Biochemist: The target is the YtzH-like protein: MTLNVSNQLALLSDILDEQHGECCASISECQQIGRLVQSILDQEQITDEQLLTILPEIYNYGRQGEYAQSLPNHVSSNKNNIRHWINAIEQTNLE

The starting antibody Fv is: VH: QVQLVQSGAEVKKPGASVKVSCKASGYTFTDDLMHWVRQAPGQGLEWIGYIFPVVDKIYYNQKFKNRVTMTRDTSTSTAYMELSRLRSEDTAVYYCARDRVEGDFSARAFDIWGQGTTLTVSS VL: DIQMTQSPSSLSASVGDRVTITCKASQSLSSNGNNYLNWYQQKPGKAPKLLIYAASILQSGVPSRFSGSGSGTDFTLTISPVQAEDFATYYCQQSRKYPRTFGAGTKLELK

Structural biologist: Every structure and binding effect here comes from computation, not measurement.

Biochemist: Numbering each chain sequentially, what do heavy Asp31Trp, Phe52Leu and Tyr59His do with light Tyr36Thr?

Structural biologist: They are predicted to diminish binding. In the parent, heavy Asp31 forms a salt bridge with target Arg63, and heavy Phe52 rests against target Leu41, Pro56 and Tyr59. Losing the charge and the ring may be costly, but the mutant cannot be placed reliably.

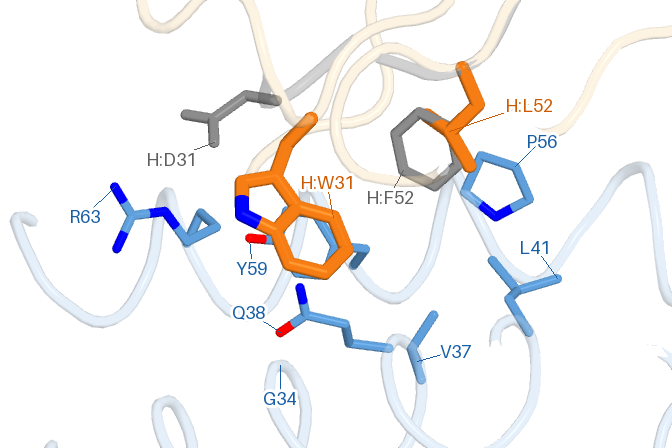
Heavy Asp31Trp and Phe52Leu overlaid on the parent's pose near target Leu41, Pro56 and Arg63, with old side chains gray, new ones orange and target residues blue. Here and below, any dashes link polar atoms that lie close in one sampled model; the text goes by what most predictions agree on, which may be fewer bonds.

Biochemist: What about heavy Asp31Phe and Asp104Tyr?

Structural biologist: Predicted affinity is lower. Heavy Asp104 hydrogen-bonds to the backbone of target Ser77 and Lys79. An aromatic ring may fit that polar site poorly, and the bridge to target Arg63 is forfeited too. The new contacts are uncertain.

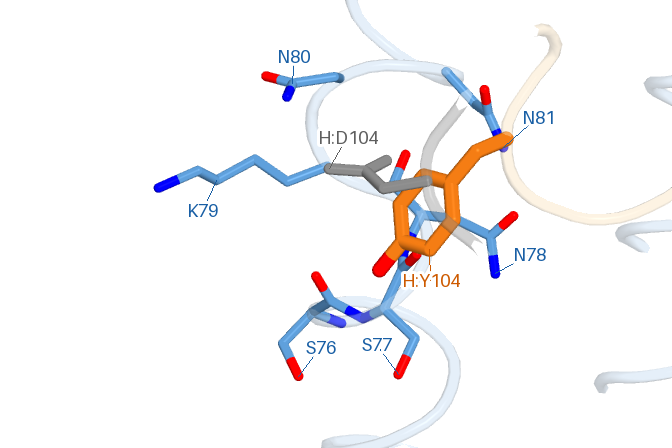
Heavy Asp104Tyr superimposed on the parent's pose beside target Ser77, Asn78 and Lys79.

Biochemist: And light Ser31Trp alone?

Structural biologist: It is expected to hurt binding. The serine has no consistent target partner and the mutant has no dependable placement, so the contacts don't explain why.

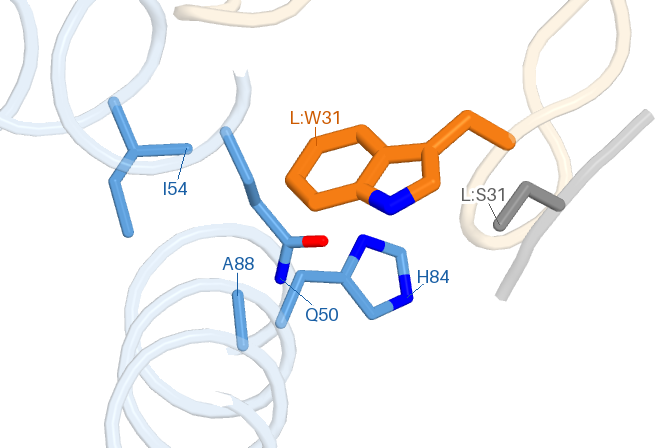
Light Ser31Trp with target Gln50, His84 and Ala88.

Biochemist: How do heavy Ser106Pro and Arg108Leu fare?

Structural biologist: Predicted binding is weaker. Both original CDR-H3 residues engage target Glu57, serine by a hydrogen bond and arginine by a salt bridge. Neither new side chain can do that, a plausible cost, though the mutant's geometry is unresolved.

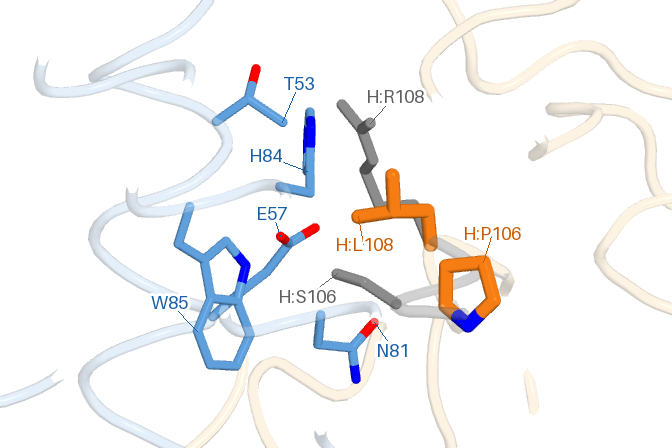
Heavy Ser106Pro and Arg108Leu overlaid on the parent's pose near target Glu57 and His84.

Biochemist: Suppose we combine heavy Tyr59Ala, Arg100Lys, Gly103Asp and Phe105Arg?

Structural biologist: That lowers predicted affinity. The backbone of heavy Gly103 hydrogen-bonds to target Asn81, while the other three make little contact. The loop's shape might change, but without a trustworthy structure no single substitution can be blamed.

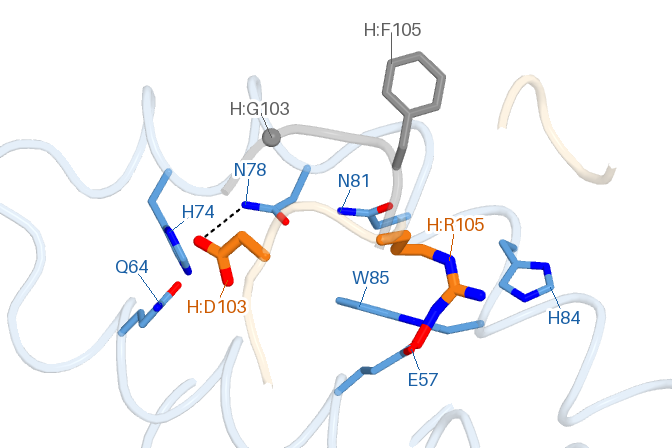
Heavy Phe105Arg and Gly103Asp with target Glu57, Asn78 and Asn81.

Biochemist: What does heavy Arg108Tyr do by itself?

Structural biologist: On this parent, it is predicted to diminish binding. Neutral tyrosine cannot keep the salt bridge to target Glu57, and it is unclear whether the ring finds anything in exchange.

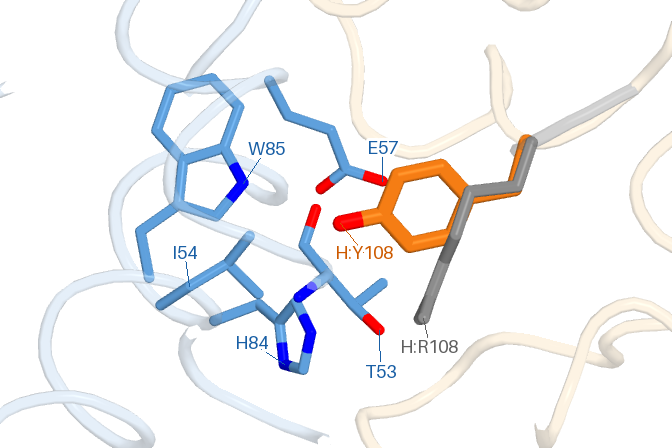
Heavy Arg108Tyr laid over the parent's pose near target Thr53, Glu57 and His84.

Biochemist: And heavy Phe105Trp?

Structural biologist: Predicted binding weakens. The phenylalanine only grazes target Asn81, and the larger ring cannot be located with confidence, leaving the cause open.

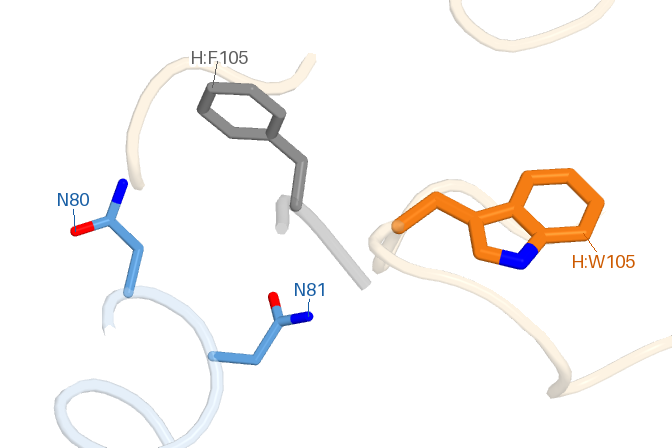
Heavy Phe105Trp beside target Asn80 and Asn81.

Biochemist: What of heavy Phe52Thr, Gly103Glu and Asp104Thr with light Tyr36Leu?

Structural biologist: The set is expected to hurt. Threonine at heavy 52 probably covers less of target Leu41, Pro56 and Tyr59, and the CDR-H3 changes may disturb hydrogen bonds to target Ser77, Lys79 and Asn81. That is inferred from the parent, since the mutant's placement is doubtful.

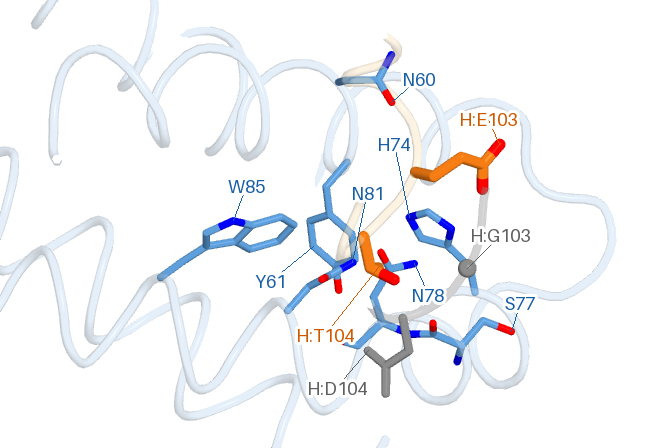
Heavy Asp104Thr and Gly103Glu superimposed on the parent's pose near target Ser77, Asn78 and Asn81.

Biochemist: How about light Asn32Asp?

Structural biologist: This is predicted to boost binding, and the mutant becomes the parent. Aspartate keeps the hydrogen bond to target His84 and now also packs against it, perhaps because a carboxylate is a better acceptor than an amide. Elsewhere, light Tyr98 settles against target Glu49.

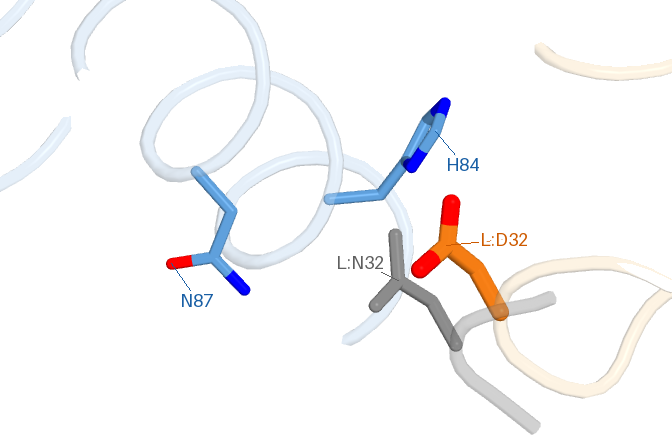
Light Asn32Asp with target His84 and Asn87.

Biochemist: What happens with heavy Thr28Trp, Arg100Asn and Phe105Asp plus light Tyr98Ser?

Structural biologist: Predicted affinity is far lower. In this parent, heavy Arg100 hydrogen-bonds to target Asn60, and heavy Phe105 nestles among target residues including Tyr61, His74 and Trp85. A charge may be unwelcome among those rings, and serine at light 98 would offer target Glu49 less surface. The mutant's own arrangement is uncertain.

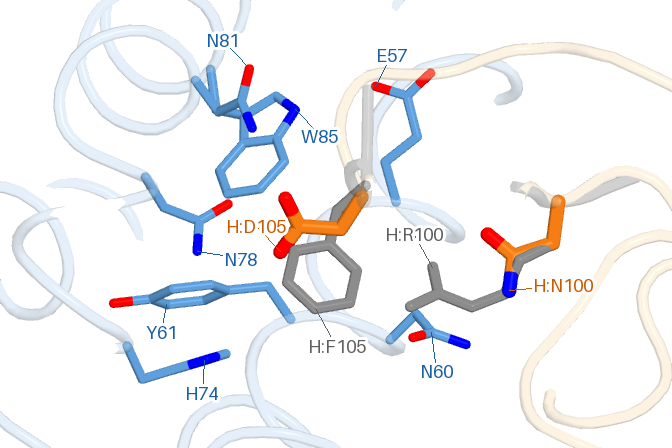
Heavy Phe105Asp and Arg100Asn overlaid on the parent's pose near target Asn60, Tyr61 and Trp85.

Biochemist: And light Ser31Trp together with light Tyr98Phe?

Structural biologist: Predicted binding is stronger, so both carry forward. Where serine had no steady partner, tryptophan lies against target Gln50, His84 and Ala88. Phenylalanine preserves the packing and backbone hydrogen bond with target Glu49, neither needing a hydroxyl. Heavy Tyr59 gains contact with target Leu52, while heavy Asp31 and Asp32 lose hydrogen bonds to target Asn60. The tryptophan's broad surface may contribute, but alone on the starting design it is expected to hurt, so context seems to matter.

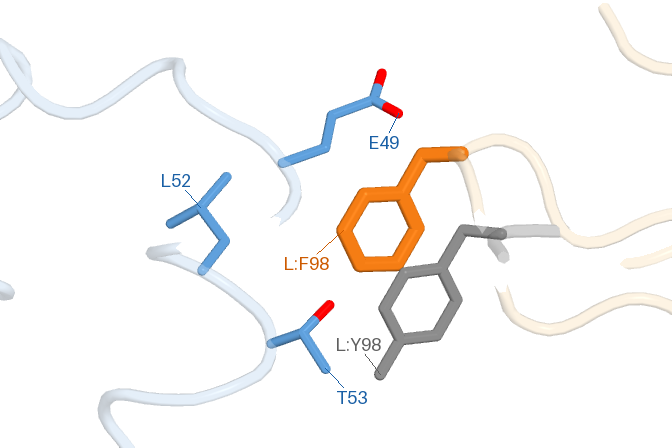
Light Tyr98Phe with target Glu49, Leu52 and Thr53.

Biochemist: What about heavy Leu33Thr with heavy Arg108Tyr?

Structural biologist: The pair is expected to help and joins the parent. Threonine touches target Pro56 as leucine did. Tyrosine trades the salt bridge with target Glu57 for a hydrogen bond and leans on target Thr53. Heavy Asp31 and Asp32 regain their bonds to target Asn60, while heavy Val101 loses contacts. Since the tyrosine alone lowers the starting design's predicted affinity, it may depend on the smaller threonine or the altered light chain.

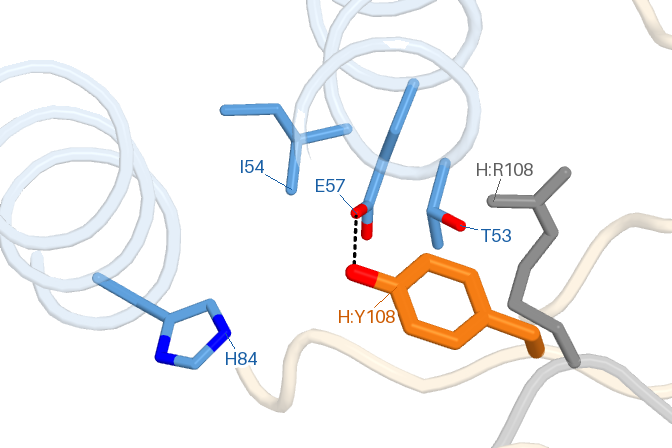
Heavy Arg108Tyr with target Thr53, Glu57 and His84.

Biochemist: How do heavy Asp32Ile, Gly103Thr, Phe105Thr and Ser106Pro turn out?

Structural biologist: Predicted affinity is higher, and all four are kept. Heavy Thr103 retains the backbone hydrogen bond to target Asn81, and heavy Pro106 stays against target His84. Yet heavy 32 gives up its hydrogen bond to target Asn60, heavy 105 and 106 lose theirs to target Asn81, and heavy 106 and 108 theirs to target Glu57. Heavy Asp99 also comes near that like-charged glutamate. The contacts don't explain the gain; replacing glycine and adding proline might stiffen the loop usefully.

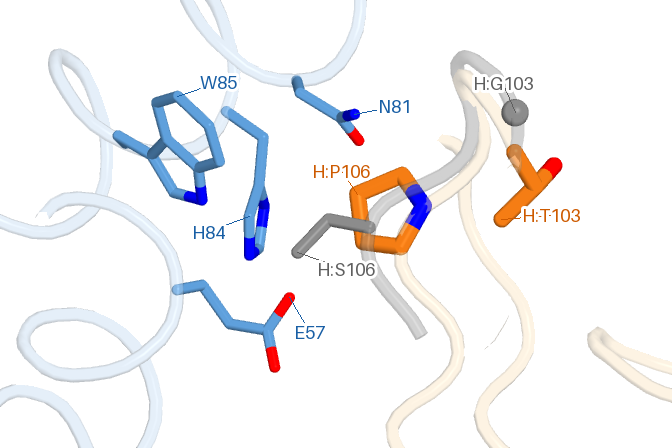
Heavy Ser106Pro and Gly103Thr near target Glu57, Asn81 and His84.

Biochemist: And heavy Tyr108Asp?

Structural biologist: It is predicted to diminish binding sharply. The parent's tyrosine lies across target Thr53 and Glu57 and hydrogen-bonds to target His84. Aspartate holds no lasting contact, the antibody shifts, and heavy Tyr50 and Lys57 lose their packing against target Leu52. A short acid probably both leaves a gap and repels target Glu57.

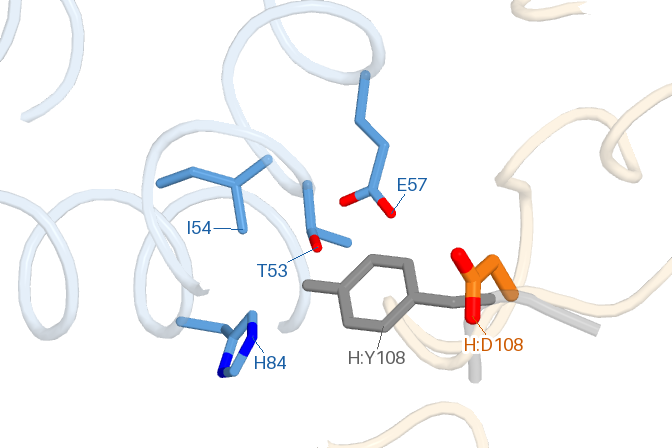
Heavy Tyr108Asp with target Thr53, Glu57 and His84.

Biochemist: What do heavy Phe52Trp and Tyr108Phe give?

Structural biologist: Much weaker predicted binding. Tryptophan may crowd the patch at target Leu41, Pro56 and Tyr59, while phenylalanine lacks the hydroxyl for bonding to target His84. Either could matter, and the modelled complex is too uncertain to decide.

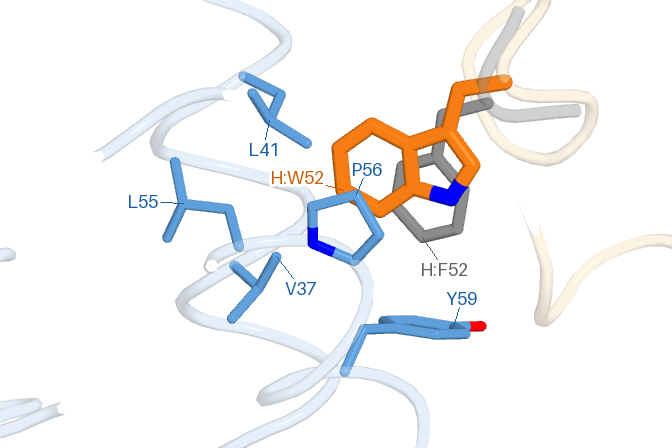
Heavy Phe52Trp among target Leu41, Pro56 and Tyr59.

Biochemist: How about heavy Tyr50Lys with light Asp32Gln?

Structural biologist: They are expected to hurt considerably. Lysine keeps the hydrogen bond to the backbone of target Leu52 but loses the ring's packing there. Glutamine bonds to target His84 and Asn87 but lacks the salt bridge that light Asp32 now makes with target Arg83. Heavy Thr33 and Asp104 lose packing too. Hydrogen bonds apparently cannot cover these losses.

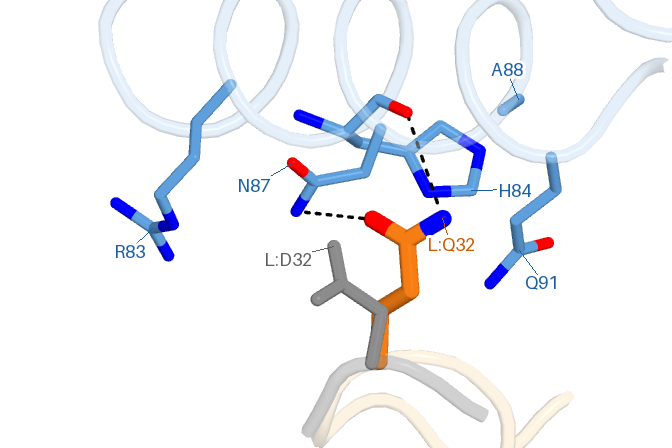
Light Asp32Gln with target Arg83, His84 and Asn87.

Biochemist: And heavy Tyr50Leu with heavy Lys57Asn?

Structural biologist: Predicted affinity is much lower. Leucine loses the tyrosine's hold on target Leu52. The parent's lysine stretches along target Leu41 and Leu52 and hydrogen-bonds to the backbone of target Ile46, whereas asparagine merely brushes those leucines. Both replacements may be too short.

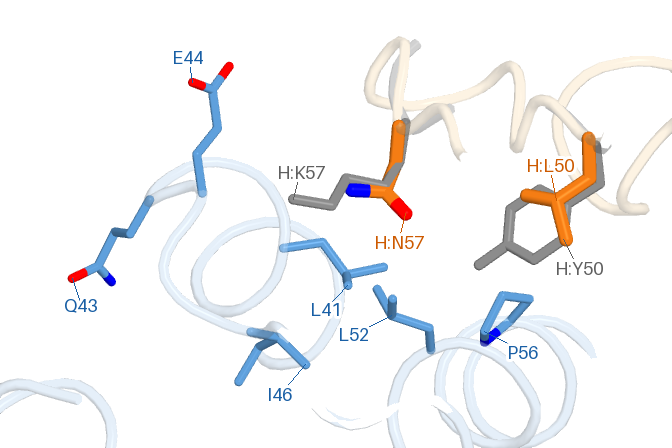
Heavy Lys57Asn and Tyr50Leu near target Leu41, Ile46 and Leu52.

Biochemist: Which design comes out best overall?

Structural biologist: The one carrying heavy Asp32Ile, Leu33Thr, Gly103Thr, Phe105Thr, Ser106Pro and Arg108Tyr, with light Ser31Trp, Asn32Asp and Tyr98Phe. Its predicted binding is far stronger than the starting design's, and its interface is modelled with confidence.

Its sequence is: VH: QVQLVQSGAEVKKPGASVKVSCKASGYTFTDITMHWVRQAPGQGLEWIGYIFPVVDKIYYNQKFKNRVTMTRDTSTSTAYMELSRLRSEDTAVYYCARDRVETDTPAYAFDIWGQGTTLTVSS VL: DIQMTQSPSSLSASVGDRVTITCKASQSLSWDGNNYLNWYQQKPGKAPKLLIYAASILQSGVPSRFSGSGSGTDFTLTISPVQAEDFATYYCQQSRKFPRTFGAGTKLELK

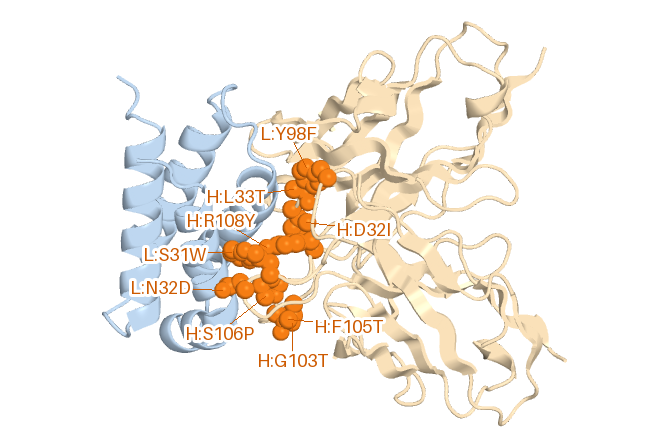
The whole final complex, with the target pale blue, the binder pale orange and side chains that differ from the start as orange spheres.

Biochemist: So what does this target want from a binder?

Structural biologist: The predictions favor covering target Leu41, Leu52, Pro56 and Tyr59 with aromatic heavy Tyr50 and Phe52 and the long heavy Lys57. They favor complementary charges: heavy Asp31 at target Arg63, heavy Arg100 at target Glu57, and light Asp32 at target Arg83. Heavy Thr103 and Asp104 supply hydrogen bonds along target Lys79 to Asn81. Around target His84, the preference is for rings, namely light Trp31 and heavy Pro106 and Tyr108, though each appears in a predicted gain only alongside other substitutions.

The clearest thing to avoid is an acid at heavy 108. The combined mutants also argue, less directly, against resizing heavy Phe52, removing the ring at heavy 50, shortening heavy Lys57, or neutralizing heavy Asp31, heavy Asp104 or light Asp32.